Nanobody design against a Xenorhabdus virulence-associated protein

Target, the virulence-associated protein from Xenorhabdus: MTKRMPPHPECYISEEMVHLNMSLKELAQAMDVSPSTIWQLVEGRVAVTPAMAVRLSIALGSTAEMWLRLQEAYTAAIEK

Starting nanobody binder, numbered sequentially like the target: QVQLVETGGGLVQPGGSLKLSCAASGSISSLYSVGWYRQAPGKQRELVATMILESITYSEDSVKGRFTISRDNAKNTVYLQMNSLKPEDTAVYYCNARPSPYDRREYWGQGTQVTVSS

Structure prediction before any mutation:
């Protein structure tokens, strides 16, 4: 049995960037945010907020609800 | 646990070049991200350059075009090639690694001094 926590939401973001061959600058442009903001997000230095979840869904797909659910699952796991 | 040791710092004239090395105590191919930060006297530690999942790179605007992060997985070493150095690049440079996407633990080296002065 593995006692592994769920990945940070940023892991899903960075993995999708690799899959789509998308640079940090390209994602920043698609989300209309600064490259610094994307770096902070993909390194887990800031949480996925509702506003950011909407921007992620537009840029990378899925839904804002799914991006928020990933953040909530991670937050709940670290609070146990 | 990852141990990081920086080398390659020193005194260099403006316009000069240095290549910093960061030797890791384990395989770097499995690390989520690696990067270089710096801290000048009286200032907060700031990002210089980072590499995520071996392909996603980001660098601060002040060093873009002048500094290049790279890695050699066989030698478990991360590099920072620093070109066109300026006095404002004077700082202690730290290697940083975040080994896992499953938590936010990160590890730091002890730092190496870079001084850019004529």
């Amino acid at each position: 049995m593995t006692k592994r926590m769920p990945p940070h939401p940023e892991c899903y973001i960075s993995e999708e960037m690799v899959h789509l061959n998308m640079s940090l600058k390209e994602l920043a442009q698609a989300m209309d945010v600064s490259p610094s903001t994307i770096w902070q997000l993909v390194e887990g230095r800031v949480a996925v907020t509702p506003a950011m979840a909407v921007r992620l869904s537009i840029a990378l797909g899925s839904t804002a609800e799914m991006w928020l659910r990933l953040q909530e699952a991670y937050t709940a796991a670290i609070e146990k | 646990q990852v141990q990081l040791v920086e080398t390659g710092g020193g005194l260099v004239q403006p316009g000069g070049s240095l290549k910093l090395s960061c030797a890791a105590s384990g395989s770097i191919s499995s690390l989520y991200s690696v990067g270089w930060y710096r801290q000048a006297p009286g200032k907060q530690r700031e990002l210089v350059a980072t590499m995520i999942l071996e392909s996603i790179t980001y660098s601060e605007d002040s060093v873009k075009g002048r500094f290049t992060i790279s890695r050699d997985n066989a030698k478990n070493t991360v590099y920072l090639q620093m070109n066109s150095l300026k006095p404002e690049d004077t700082a202690v440079y730290y290697c940083n690694a975040r080994p896992s996407p499953y938590d936010r633990r990160e590890y730091w080296g002890q730092g190496t001094q870079v001084t850019v002065s004529s």

Every structure here, and every gain, loss or lack of effect, is a computational estimate rather than a measurement.

Trial 1. Binder tyrosine 32 changes to leucine, leucine 53 to glutamate and arginine 98 to asparagine. On the target, Tyr32 hydrogen-bonds to Glu10, Ser14 and Val42, Leu53 rests against Ser14, Glu15 and Val18, and Arg98 forms salt bridges with Glu10 and Glu43. The set is expected to hurt badly, so the starting design remains the current lead. No reliable pose emerges, possibly because a hydroxyl and a positive charge vanish while an acid arrives beside target Glu15.

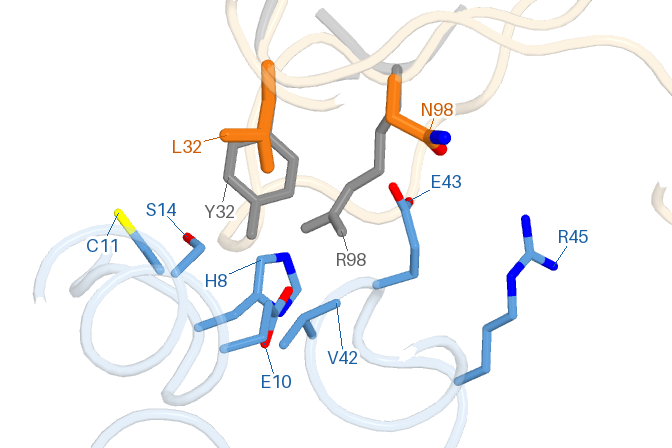
Tyrosine 32 to leucine and arginine 98 to asparagine, overlaid on the earlier pose near target Glu10 and Glu43, with old side chains gray, new ones orange and target residues blue. These views use one predicted model apiece and draw its polar contacts as dashes; the discussion ignores those that don't recur across predictions.

Trial 2. Tyrosine 32 changes to leucine, tyrosine 102 to lysine and arginine 104 to leucine. Tyr32 bonds to target Glu10, Ser14 and Val42, Tyr102 lies against target Pro7, and Arg104 bonds to the backbone of target Gly44. The predicted effect is negative, and the lead stands. The placement is uncertain, but neither leucine side chain can make hydrogen bonds, which may matter.

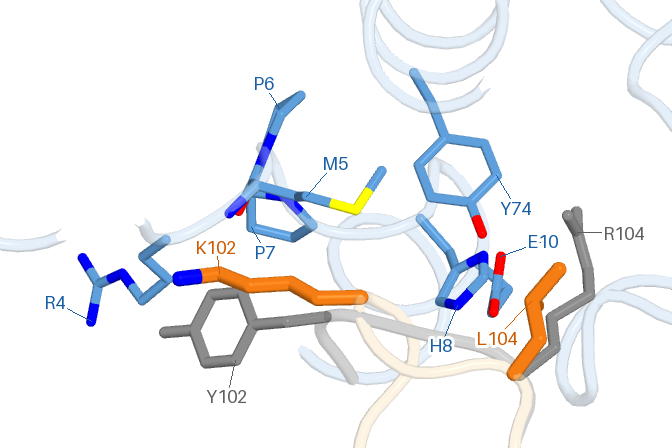
Tyrosine 102 to lysine and arginine 104 to leucine, overlaid near target Pro7 and His8.

Trial 3. Serine 33, hydrogen-bonded to target Glu43, changes to tyrosine. Threonine 50, grazing target Trp39 and Glu43, changes to serine, and tyrosine 58, nestled among target Leu24, Pro35, Ser36 and Trp39, to histidine. The modelled interaction gets weaker, and the changes are dropped. The pose is unresolved; Tyr33 may be too bulky, or His58 too small and polar.

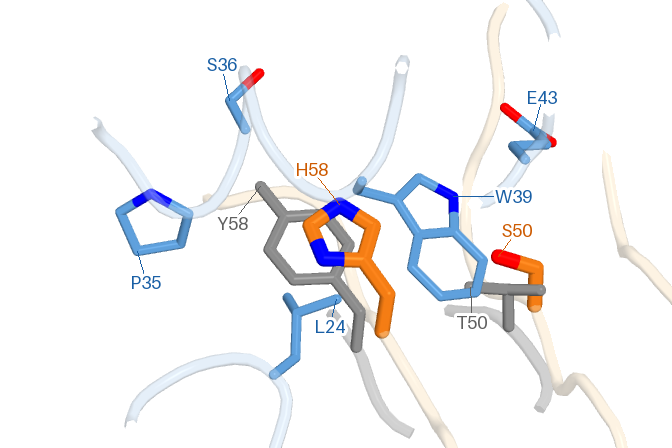
Tyrosine 58 to histidine and threonine 50 to serine, with target Leu24, Pro35 and Trp39.

Trial 4. Glutamate 54, with no lasting target contact, changes to glycine. Proline 101, which touches target Cys11 and pairs its backbone with target His8, changes to serine, and tyrosine 102, against target Pro7, to arginine. The combination is predicted to be beneficial and becomes the current lead. Gly54 stays clear of the target, and Ser101 keeps Cys11 but loses the backbone pairing in this model. Arg102 keeps Pro7 and bonds to the backbone of target Met5, which may offset the like charge of nearby target Arg4.

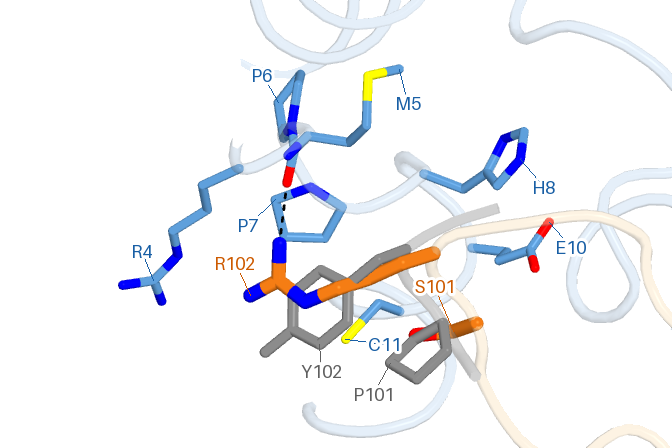
Tyrosine 102 to arginine and proline 101 to serine, with target Arg4, Met5, Pro7 and Cys11.

Trial 5. Leucine 53, against target Ser14, Glu15 and Val18, changes to methionine. Threonine 57 changes to glutamate and glutamate 106 to glutamine; in the current lead they only brush target Leu24 and Arg45, respectively. This is expected to help, and all three are carried forward. The new residues touch the same partners, while binder Ile52 loses its packing with target Glu43, so the contacts do not explain the gain.

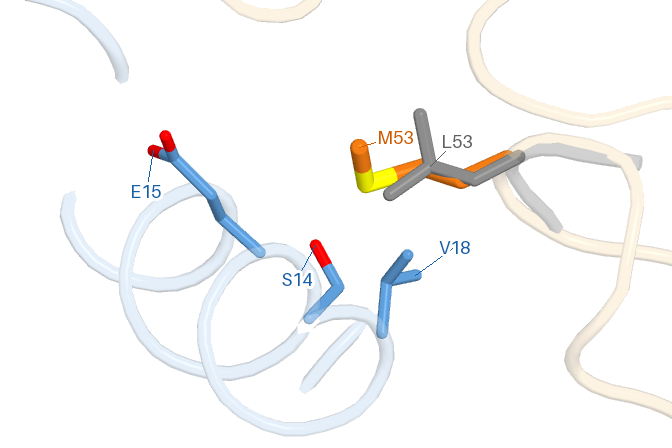
Leucine 53 to methionine, with target Ser14, Glu15 and Val18.

Trial 6. Tyrosine 32 changes to tryptophan, isoleucine 56 to proline and glutamine 106 to glycine. On the target, Tyr32 bonds to Ser14 and Val42, Ile56 covers Ser14, Met17, Val18 and Leu24, and Gln106 skims Arg45. The result is predicted to be strongly deleterious and is discarded. No dependable pose is found. Tryptophan lacks the tyrosine hydroxyl, and proline may distort the binder's CDR2 loop.

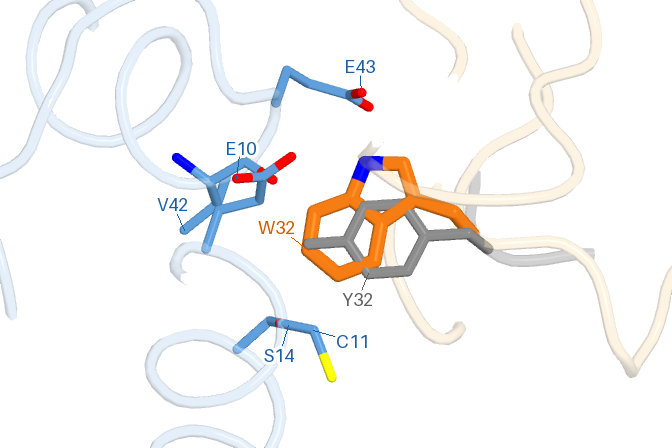
Tyrosine 32 to tryptophan, overlaid near target Glu10, Ser14 and Val42.

Trial 7. Serine 55, at the edge of target Val18, changes to glutamate, arginine 98 to tyrosine and arginine 104 to histidine. Both arginines now form salt bridges with target Glu10, and Arg98 also pairs with target Glu43. The modelled interaction gets much weaker, leaving the lead unchanged. The binder has no clear placement, plausibly because those acids lose their positive partners.

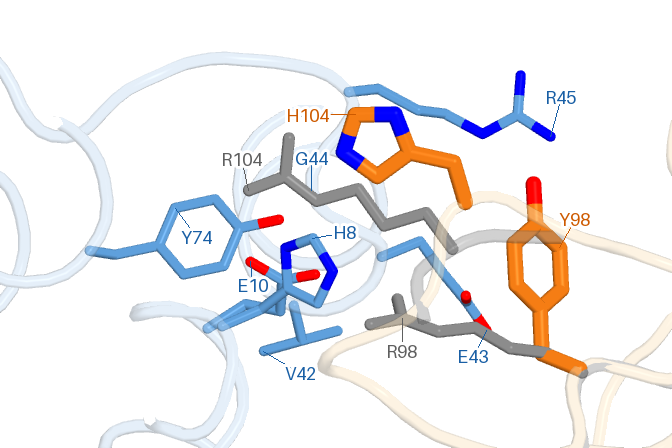
Arginine 104 to histidine and arginine 98 to tyrosine, overlaid near target Glu10 and Glu43.

Trial 8. Arginine 98 changes to asparagine, aspartate 103 to tyrosine and arginine 104 to tyrosine. The arginines engage the same target acids, while Asp103 grazes target His8. These changes are predicted to be harmful and are not kept. On the target, Asn98 hardly reaches Glu43, Tyr103 meets Met5, and Tyr104 lies against His8, Glu43 and Gly44. The added packing apparently cannot replace the salt bridges.

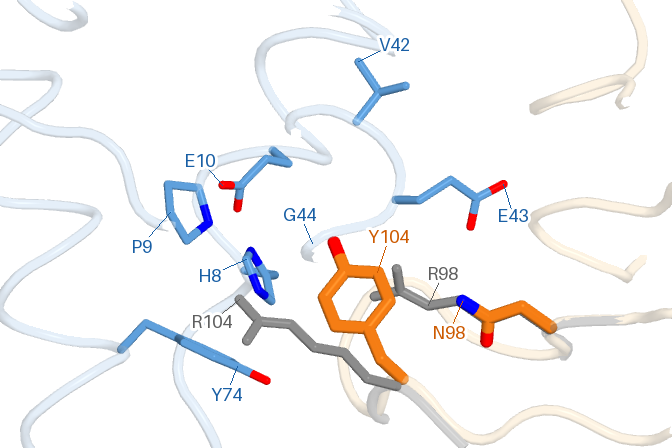
Arginine 104 to tyrosine and arginine 98 to asparagine, with target His8, Glu10 and Glu43.

Trial 9. Leucine 31 changes to phenylalanine and valine 34 to isoleucine. Both sit in CDR1 without persistent target contact. The predicted effect is strongly positive, making this the current lead. Neither new residue engages the target, but binder Tyr32 and Arg98 now pack against target Glu10, and Tyr32 regains its bond to that residue's backbone. Binder Met53 loses target Val18. The larger side chains may help indirectly by settling the loop around Tyr32.

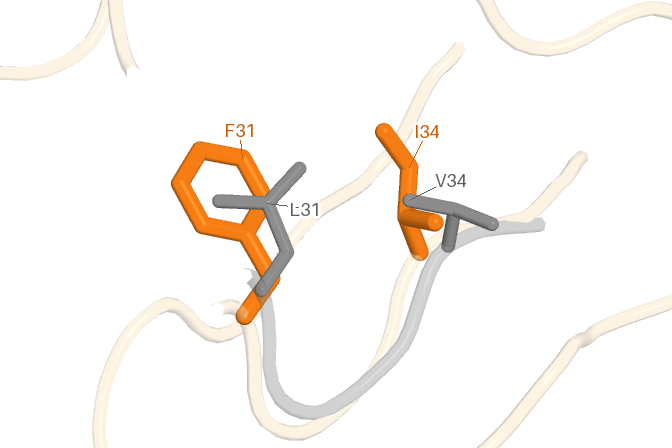
Leucine 31 to phenylalanine and valine 34 to isoleucine, with no target residue close enough to draw.

Trial 10. Tyrosine 32 changes to tryptophan, serine 55 to asparagine and arginine 98 to asparagine. Tyr32 and Arg98 both grip target Glu10, and Ser55 brushes target Val18. The trio is expected to hurt considerably and is set aside. The pose is uncertain, perhaps because both partners of Glu10 are replaced together.

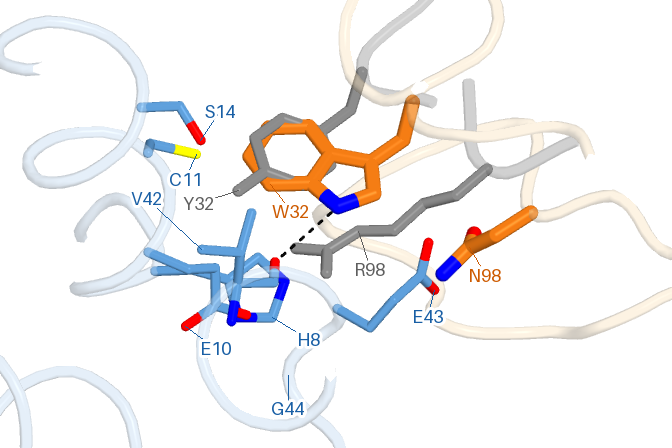
Tyrosine 32 to tryptophan and arginine 98 to asparagine, with target Glu10, Ser14 and Glu43.

Trial 11. Arginine 98, paired with target Glu10 and bonded to the backbone of target Glu43, changes to histidine. Serine 101, touching target Cys11 and backbone-paired with target His8, changes to asparagine. The modelled interaction gets far weaker, and the lead holds. Asn101 preserves the serine's contacts. His98 bonds to target His8 and Glu43 but gives up Glu10, while binder Arg104 loses its His8 bond. The shorter, mostly neutral histidine is the likelier cause.

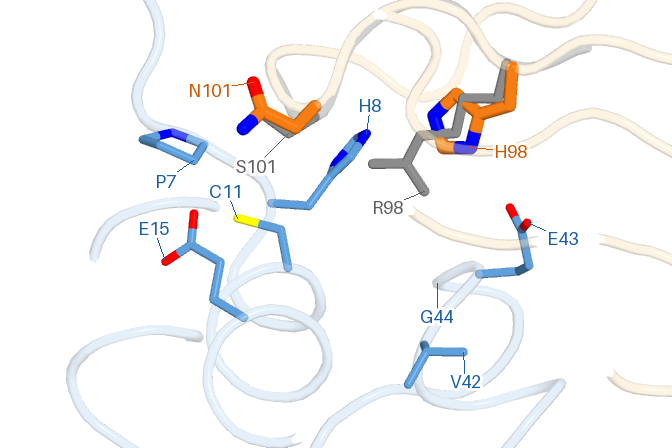
Arginine 98 to histidine and serine 101 to asparagine, with target His8, Cys11 and Glu43.

Trial 12. Tyrosine 32, bonded to target Glu10, Ser14 and Val42, changes to valine. Isoleucine 56, covering target Met17, Val18 and Leu24, changes to tryptophan. The pair is predicted to be very harmful and is rejected. No trustworthy pose results. Valine lacks tyrosine's reach and hydroxyl, and tryptophan may overfill the hydrophobic patch.

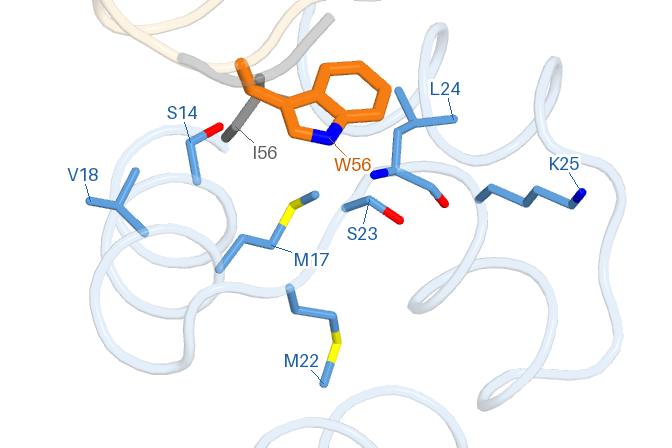
Isoleucine 56 to tryptophan, overlaid near target Met17, Val18 and Leu24.

Trial 13. Tyrosine 58 changes to lysine, aspartate 103 to glutamine and glutamine 106 to leucine. Tyr58 sits among target Leu24, Pro35, Ser36 and Trp39, while the others merely skim target His8 and Arg45, respectively. The predicted effect is strongly negative, so the lead stays. The placement is unclear, though a charged chain probably suits this largely nonpolar site less than a ring does.

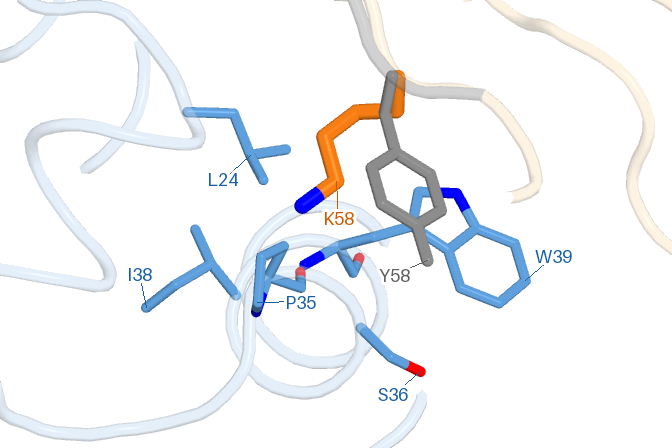
Tyrosine 58 to lysine, overlaid near target Leu24, Pro35 and Trp39.

Trial 14. Serine 33, hydrogen-bonded to target Glu43, and serine 55, grazing target Val18, each change to threonine. This is expected to hurt substantially and is not adopted. Thr33 trades its bond for packing against target Trp39, while Thr55 still grazes Val18. Binder Tyr37 switches from target Arg45 to Glu43, and binder Ile56 loses target Ser14 and Leu24. The added methyl groups may nudge the interface out of alignment.

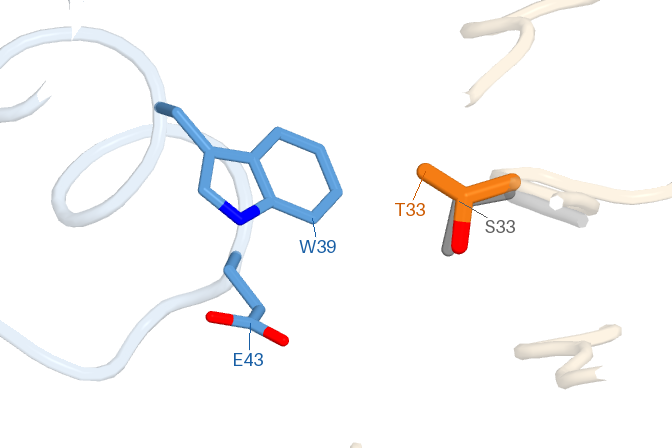
Serine 33 to threonine, with target Trp39 and Glu43.

Trial 15. Isoleucine 52 changes to serine, tyrosine 58 to asparagine and arginine 98 to aspartate. On the target, Ile52 lightly touches Ser14, Trp39, Val42 and Glu43, Tyr58 lies against Pro35 and Trp39, and Arg98 pairs with Glu10. The set is predicted to be highly deleterious and is dropped. No firm pose emerges; nonpolar surface is lost, and Asp98 would likely repel the target's glutamates.

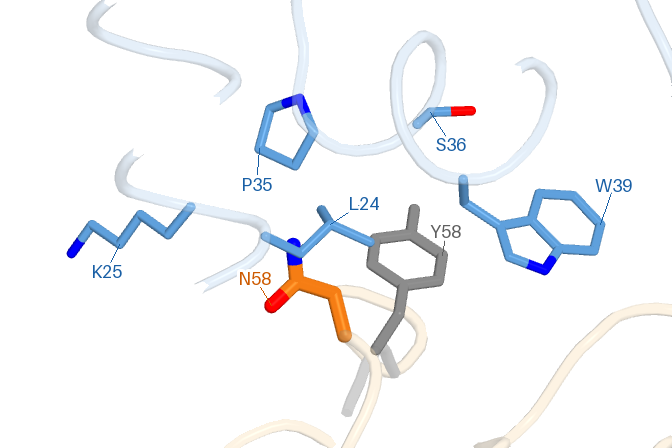
Tyrosine 58 to asparagine, overlaid near target Leu24, Pro35 and Trp39.

Trial 16. Isoleucine 56 changes to leucine, tyrosine 58 to arginine and arginine 102 to glutamine. Ile56 and Tyr58 flank target Leu24, while Arg102 touches target Pro7 and bonds to target Met5 and Tyr74. The modelled interaction weakens sharply, and the lead is retained. With the pose unresolved, losing the Tyr58 ring is one plausible cause among several.

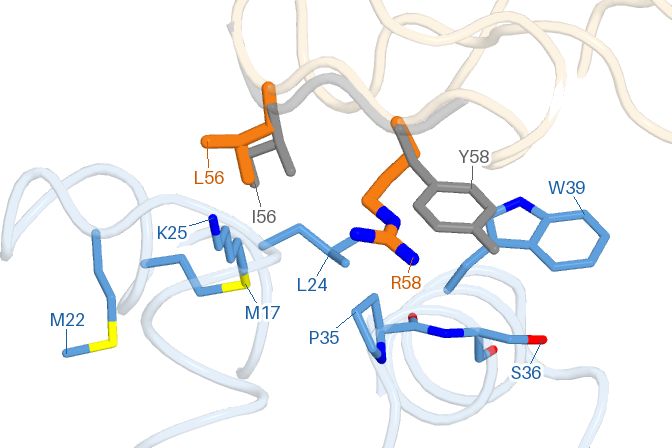
Tyrosine 58 to arginine and isoleucine 56 to leucine, overlaid near target Met17, Leu24 and Trp39.

Trial 17. Threonine 50 changes to serine, tyrosine 58 to tryptophan and arginine 104 to leucine. On the target, Thr50 brushes Trp39 and Glu43, Tyr58 rests against Pro35 and Trp39, and Arg104 bonds to His8 and pairs with Glu10. The changes are expected to hurt greatly and are not kept. The placement is unreliable. Leucine cannot form the salt bridge, and tryptophan may be too large.

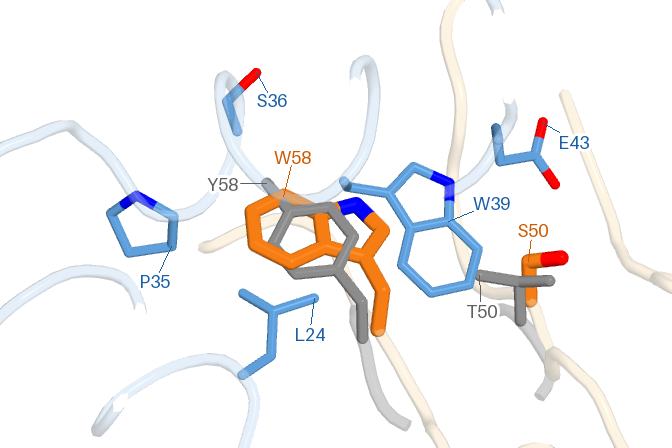
Tyrosine 58 to tryptophan and threonine 50 to serine, with target Leu24, Pro35 and Trp39.

The best design overall comes from trial 9, includes the changes from trials 4 and 5, and is predicted to bind far better than the start: QVQLVETGGGLVQPGGSLKLSCAASGSISSFYSIGWYRQAPGKQRELVATMIMGSIEYSEDSVKGRFTISRDNAKNTVYLQMNSLKPEDTAVYYCNARPSSRDRRQYWGQGTQVTVSS

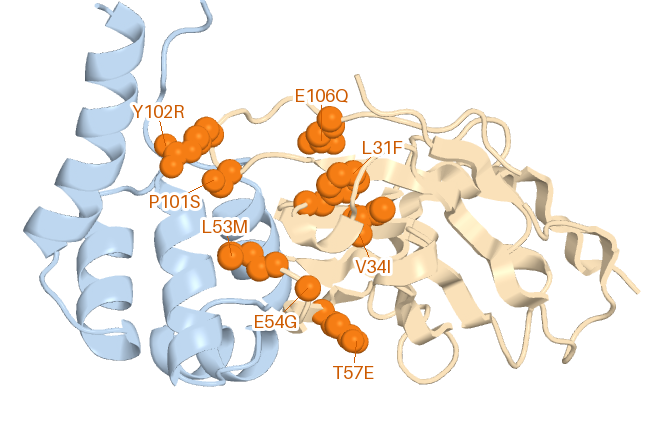
The final complex, with the target pale blue, the binder pale orange and side chains that differ from the start as orange spheres.

The predictions favor arginines at binder positions 98 and 104, facing the acidic region around target Glu10 and Glu43. They also favor Tyr32 bonding to target Glu10, Ser14 and Val42, with a small Ser33 bonding to Glu43. Binder Ile56 and Tyr58 supply aliphatic and aromatic cover for the patch formed by target Met17, Val18, Leu24, Pro35 and Trp39.

The predicted gains come around this core, with Phe31 and Ile34 in CDR1, Met53 in CDR2 and Arg102 reaching the target's N-terminal loop. Because changes come in groups, no single one can be credited or blamed with certainty. The models argue against removing the charge at binder positions 98 and 104, replacing tyrosine 32 or 58, enlarging serine 33 or reshaping isoleucine 56.